Side-chain substitutions in a minibinder against a peptide synthetase carrier domain

The target is the carrier domain of the hydroxamate-type ferrichrome siderophore peptide synthetase from Schizosaccharomyces pombe: NQSELLVANVLHEICEKRFNSVVSISRFSSIFDLGLDSLDIVYFVRKIRSLGFEANPSIVLTSKVVFKIAESLILLK

The starting design is an 80-residue minibinder: NKPFKGVKMNARARKEFIRALQTVQDLNGEVVQSEAELEKYSDSELKEQIDKALRKLKKEDKQIYDFLLGTIKQIVAASQ

Here is the predicted structure of the unmutated complex.
């Protein structure tokens, strides 16, 4: 769905920036399986917040997987 | 109120400090300095810069500050 696509796209951007490579991301991908760490999670949260959603690092760490992270997002507007 | 005082800055730790500083600069809405620019700083200058940036973040987003500070301390400990 739209939220899953958003999360996947942001993660794709971060992975390209970090690893300078094309990464396949599905709804079942885990942020840690992608090789991202806690600093990347902070950057992810900032990007998600800039798009108008409520997010924090704890929820991302708990959810881990694209579809679960997407379920946790709350659009502020 | 100097969370990185006495921390040894081997090459791996310096690289992670630079990445952390860039992250905090971005979160603060500041101009993010390039890696090449930051590699010219001494160890004490890097510590001072990140300490300053973290103080600003603490005032604006305590939740992110707490998480980020914990993360940086873990990375530094792992580098030793």

The site on the target is mostly helical. Leu39, Val42, Pro57 and Leu61 provide a hydrophobic surface, accompanied by acidic Asp37 and Asp40 and basic Arg18, Arg46 and Arg49. The binder meets it with helices 1 and 4 and the loop preceding helix 4.

None of these binders has been made or assayed, so all structures and binding effects are predictions. Each design is built from, and compared with, the best so far, called the parent sequence.

Design 1 carries D61G, in the binder's loop, where Asp61 forms a salt bridge with target Arg49. According to the prediction, the variant binds worse than the parent sequence. It cannot be placed reliably on the target, though losing a charge pair and loosening the loop are both plausible costs. Asp61 stays.

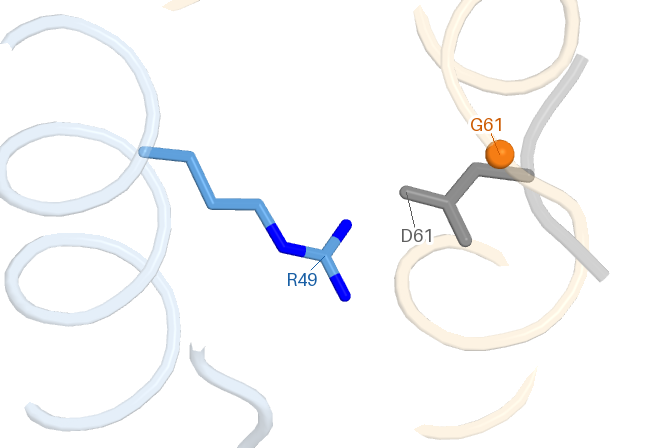
D61G beside target Arg49, with the old side chain in gray, the new residue in orange and the target in blue. These views use one predicted model apiece and draw its polar contacts as dashes; only those that persist from model to model count as bonds in the text.

Design 2 carries D26E in helix 1, where binder Asp26 has a backbone hydrogen bond with target Arg46. Computationally, this binder compares favorably with the parent sequence. Glu26 gives up that bond and rests against target Tyr43, probably helped by its extra methylene group. This becomes the parent sequence.

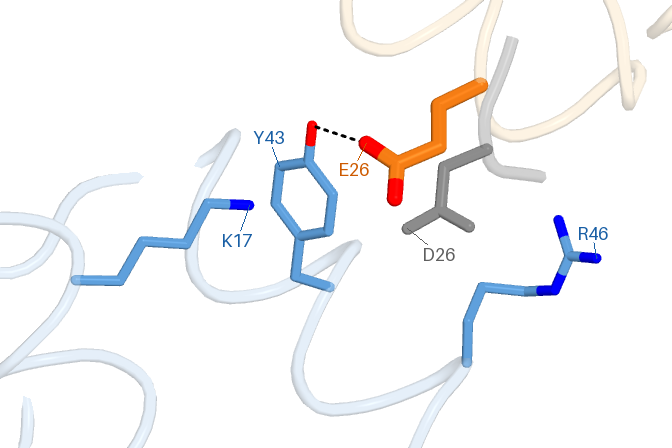
D26E with target Lys17, Tyr43 and Arg46.

Design 3 combines E26D+D61S+T71R. Beforehand, binder Glu26 touches target Tyr43, Asp61 pairs with target Arg49, and Thr71 in helix 4 lies against target Ser38 and Leu39. The predicted result is much poorer binding, with no dependable model of the complex. A long, charged arginine may fit badly beside the target's leucine, and serine cannot form a salt bridge, but these effects are not separated here. None of the substitutions is kept.

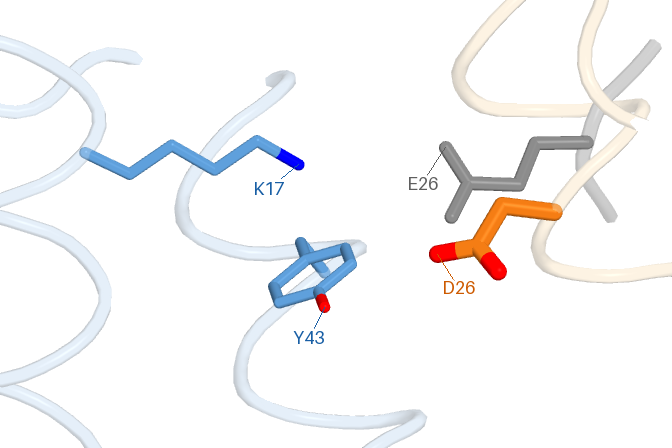
E26D with target Lys17 and Tyr43.

Design 4 makes I64E in helix 4, where binder Ile64 packs against target Arg49 and Pro57. The prediction has this variant binding far worse than the parent sequence. Its bound position is uncertain, but partly burying a carboxylate probably costs more than pairing with the nearby arginine could repay. Ile64 is retained.

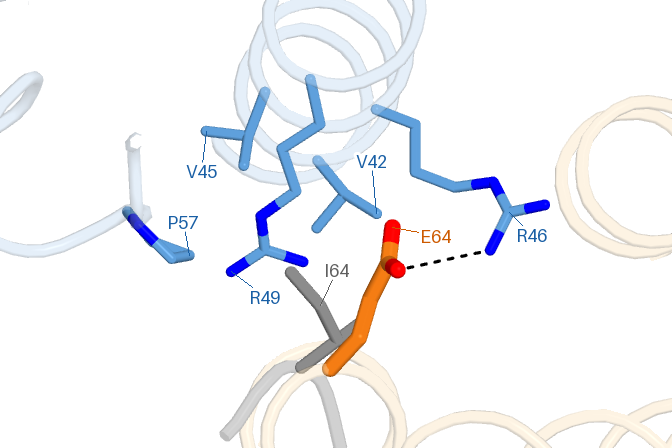
I64E with target Val42, Val45, Arg46, Arg49 and Pro57.

Design 5 introduces A20S in helix 1, where the methyl group of binder Ala20 meets target Leu39. In the computation it compares unfavorably with the parent sequence. Ser20 only grazes the leucine, suggesting that a hydroxyl suits this nonpolar spot poorly. Binder Glu26 gains a backbone hydrogen bond with target Arg46, apparently too little to compensate, and Ala20 stays.

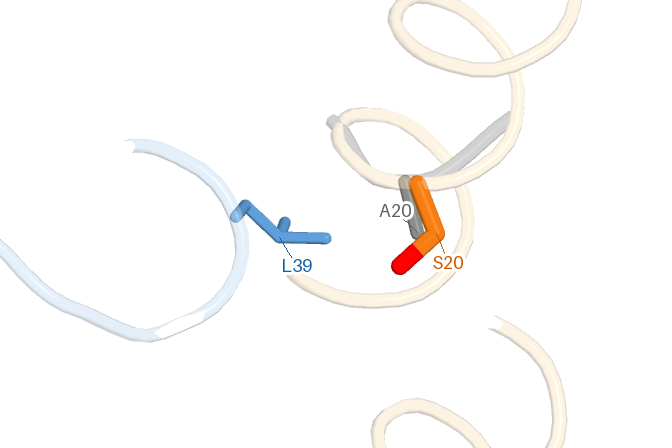
A20S with target Leu39.

Design 6 carries F67Y in helix 4, where binder Phe67 covers target Ser38, Ile41, Val42 and Pro57. On balance, predicted binding is essentially unaffected. Tyr67 keeps those contacts, reaches target Leu61 and hydrogen-bonds to the backbone of target Ser38, while binder Ile64 picks up target Val42. The cost of stripping water from the hydroxyl may cancel these gains. The parent sequence keeps Phe67.

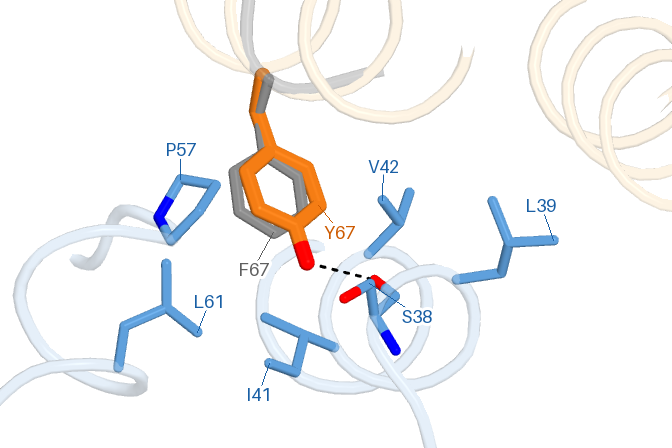
F67Y with target Ser38, Leu39, Ile41, Val42, Pro57 and Leu61.

Design 7 makes E16I in helix 1, where binder Glu16 sits near another negative charge, target Asp37. According to the prediction, the variant binds less well than the parent sequence. Ile16 finds no lasting contact, and binder Ala20 loses touch with target Leu39. A small shift of the helix may outweigh any relief of repulsion. Glu16 remains.

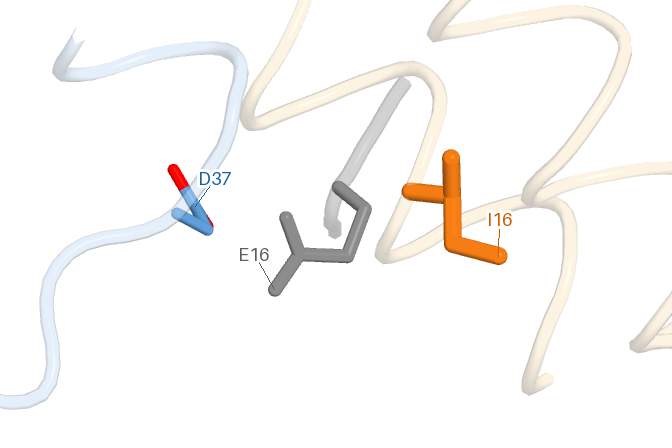
E16I with target Asp37.

Design 8 introduces R19H in helix 1. Binder Arg19 forms salt bridges with target Asp37 and Asp40 and lies along target Leu39, close to the like charge of target Arg18. Computationally, this binder compares very unfavorably with the parent sequence, and no trustworthy bound arrangement emerges. Histidine, shorter and mostly neutral, presumably cannot engage the aspartates as arginine does. Arg19 stays.

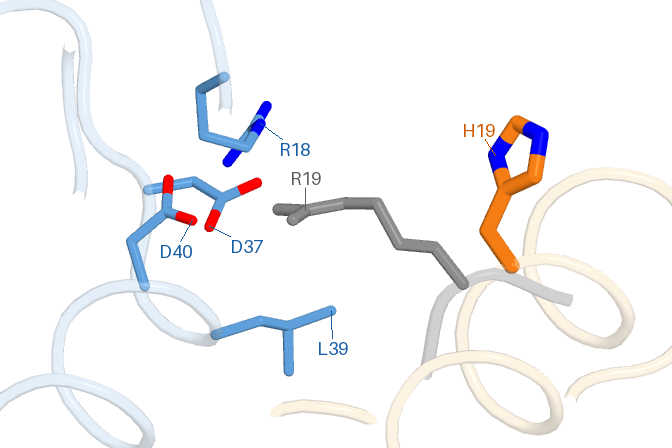
R19H with target Arg18, Asp37, Leu39 and Asp40.

Design 9 carries L27A in helix 1, where binder Leu27 contacts target Val42 and Arg46. The upshot is improved predicted binding. Ala27 still touches target Arg46, and both it and binder Glu26 now make backbone hydrogen bonds with that residue. The smaller side chain seems to let the arginine approach the binder's main chain. This becomes the parent sequence.

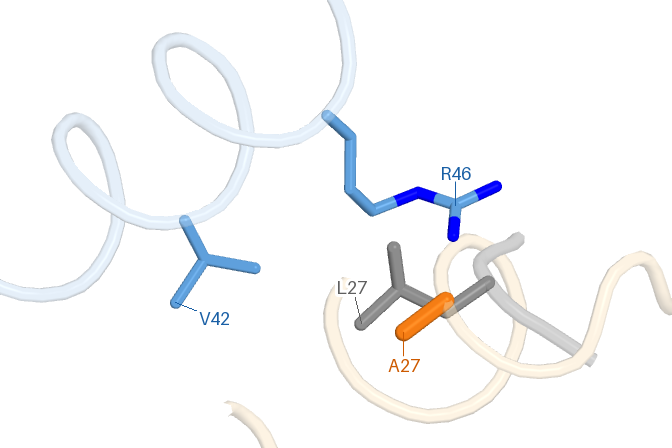
L27A with target Val42 and Arg46.

Design 10 combines E26D+K47G+R55A. Binder Glu26 has a backbone hydrogen bond with target Arg46, while Lys47 and Arg55, in binder helix 3, make no persistent target contact. The variant is predicted to bind better than the parent sequence. Asp26 keeps the hydrogen bond and adds a salt bridge to the same arginine, while Gly47 and Ala55 stay out of the interface. The bridge is a plausible cause, but removing positive charge may also help near the target's arginines, so no one substitution can take the credit. All three are carried forward.

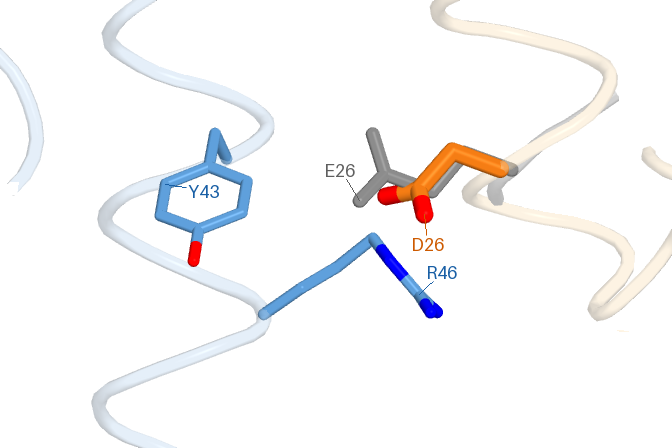
E26D with target Tyr43 and Arg46.

Design 11 makes R19S, replacing the binder arginine that spans target Asp37, Leu39 and Asp40. Its computed binding compares unfavorably with that of the parent sequence. Ser19 forms no salt bridges and scarcely reaches target Leu39, which also loses its contact with binder Thr71. Although binder Ile64 gains target Val42, the missing charge and reach probably matter more. Arg19 is kept.

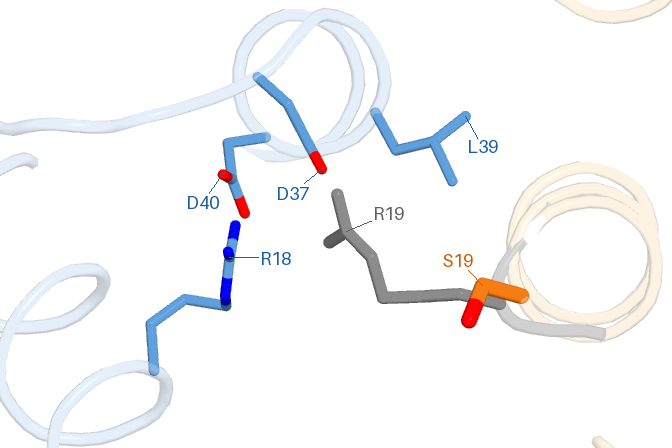
R19S with target Arg18, Asp37, Leu39 and Asp40.

Design 12 carries A27L, at a binder alanine that now only brushes target Arg46. The predicted result is poorer binding. Leu27 again contacts target Val42 and Arg46, but binder Asp26 loses its salt bridge and binder Thr23 leaves target Leu39 and Val42. Both turn to target Tyr43, the aspartate with a hydrogen bond. Bulk at position 27 appears to disturb its neighbors, so the preferred acid at 26 may depend on it. Ala27 stays.

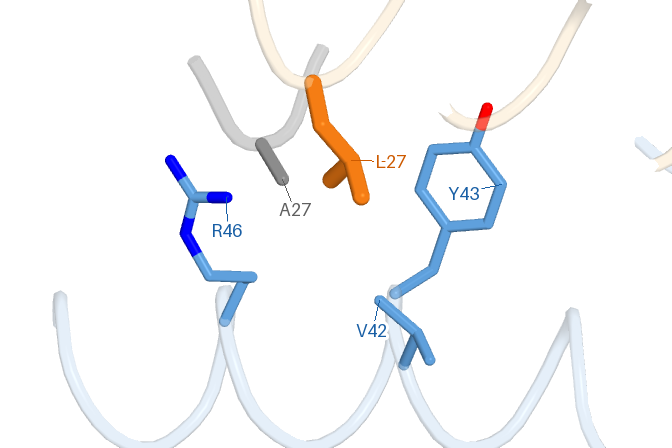
A27L with target Val42, Tyr43 and Arg46.

Design 13 introduces T23I in helix 1, where binder Thr23 sits against target Leu39 and Val42. According to the prediction, it binds worse than the parent sequence. Ile23 touches the same residues, so the contacts do not explain the difference. Thr23 is retained.

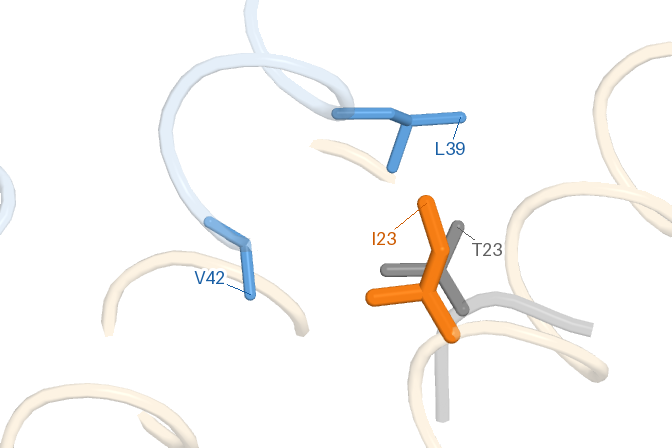
T23I with target Leu39 and Val42.

Design 14 makes Q63E in helix 4, where binder Gln63 hydrogen-bonds to target Arg49. Computationally, it binds comparably to the parent sequence. Glu63 forms a salt bridge instead, perhaps adding little because that arginine already pairs with binder Asp61. Gln63 remains.

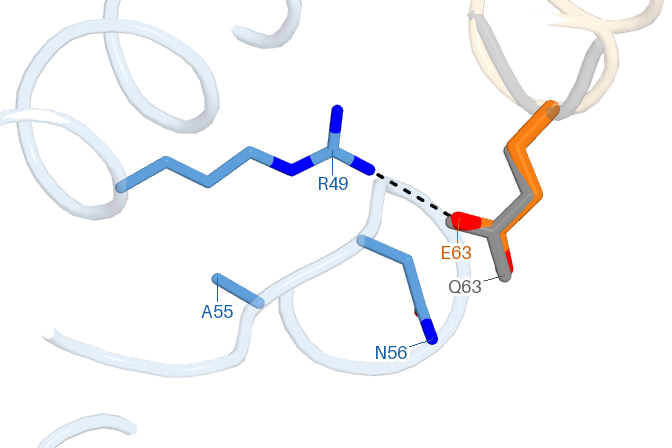
Q63E with target Arg49, Ala55 and Asn56.

Design 15 combines R19S+T23K+D26Q along binder helix 1. In the parent sequence, Arg19 engages target Asp37, Leu39 and Asp40, Thr23 touches target Leu39 and Val42, and Asp26 pairs with target Arg46. The net effect is much poorer predicted binding. Ser19 and Gln26 hold no steady contacts, Lys23 touches only target Leu39, and binder Thr71 leaves target Ser38 and Leu39. Binder Asp61 gains a salt bridge to target Arg46, and Ile64 reaches target Val42. The decline exceeds that from R19S alone, suggesting that one or both of the other substitutions add to it. The parent sequence is unchanged.

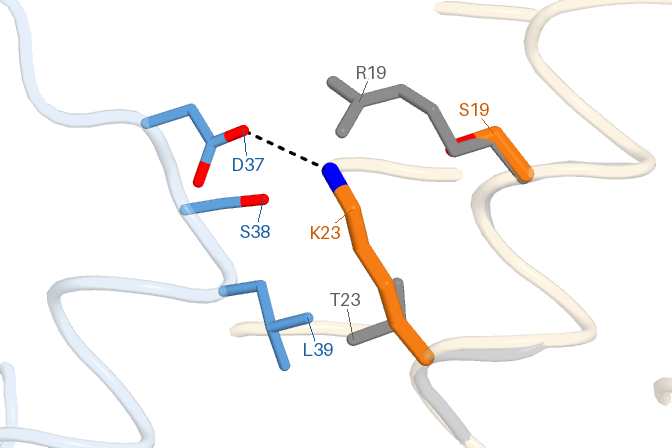
R19S and T23K with target Asp37, Ser38 and Leu39, the old binder superimposed on the new pose.

Design 16 carries R19M, placing a long, neutral side chain where binder Arg19 meets target Asp37, Leu39 and Asp40. The variant is predicted to bind worse than the parent sequence. Met19 makes only glancing contact with target Leu39, and binder Thr71 loses that leucine while Ile64 gains target Val42. Since histidine and serine also fall short, the position seems to need positive charge together with length. Arg19 stays.

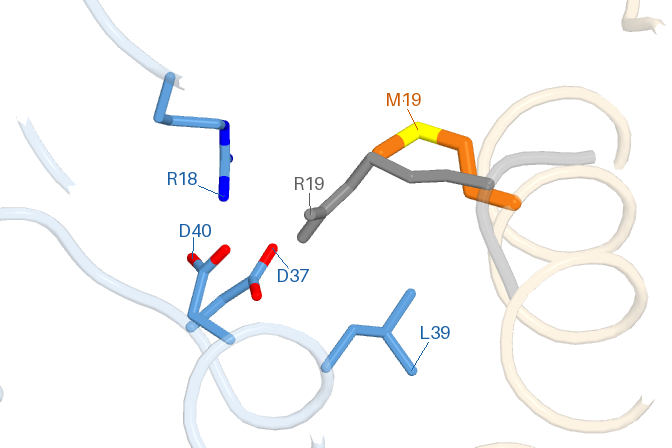
R19M with target Arg18, Asp37, Leu39 and Asp40.

The best overall is design 10, which differs from the start by L27A+K47G+R55A, position 26 having returned to aspartate. Its interface is modelled with confidence, and it is predicted to bind far better than the starting design.

Its sequence is: NKPFKGVKMNARARKEFIRALQTVQDANGEVVQSEAELEKYSDSELGEQIDKALAKLKKEDKQIYDFLLGTIKQIVAASQ

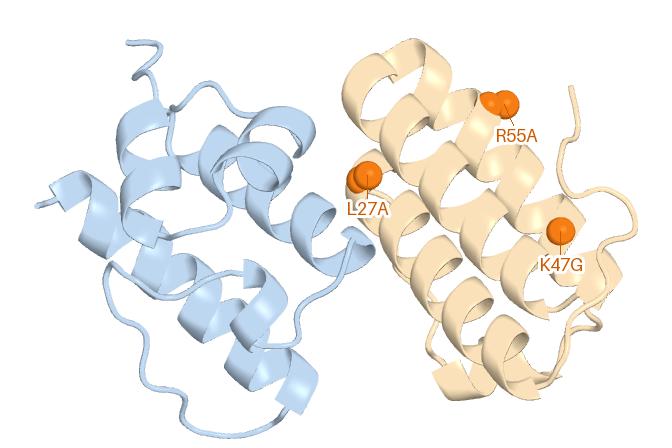
The whole final complex, with the target in pale blue, the binder in pale orange and the side chains that differ from the start as orange spheres.

Against this target, the predictions favor a nonpolar contact surface supported by salt bridges. On the binder, Arg19 pairs with target Asp37 and Asp40, Asp26 with target Arg46, and Asp61 with target Arg49. Helix 1 does best with compact residues, Ala20 and Thr23 against target Leu39 and Ala27 beside target Arg46. Helix 4 supplies hydrophobic Ile64 and an aromatic ring at 67, either phenylalanine or tyrosine, and accepts glutamine or glutamate at 63. Binder Leu68 and Thr71 complete the packing, though neither is varied alone.

The predictions disfavor giving up the binder's charges at 19 or 61, placing an acid at 64 or a hydroxyl at 20, and putting larger aliphatic side chains at 23 or 27. They also prefer glutamate to isoleucine at 16, despite the like charge nearby.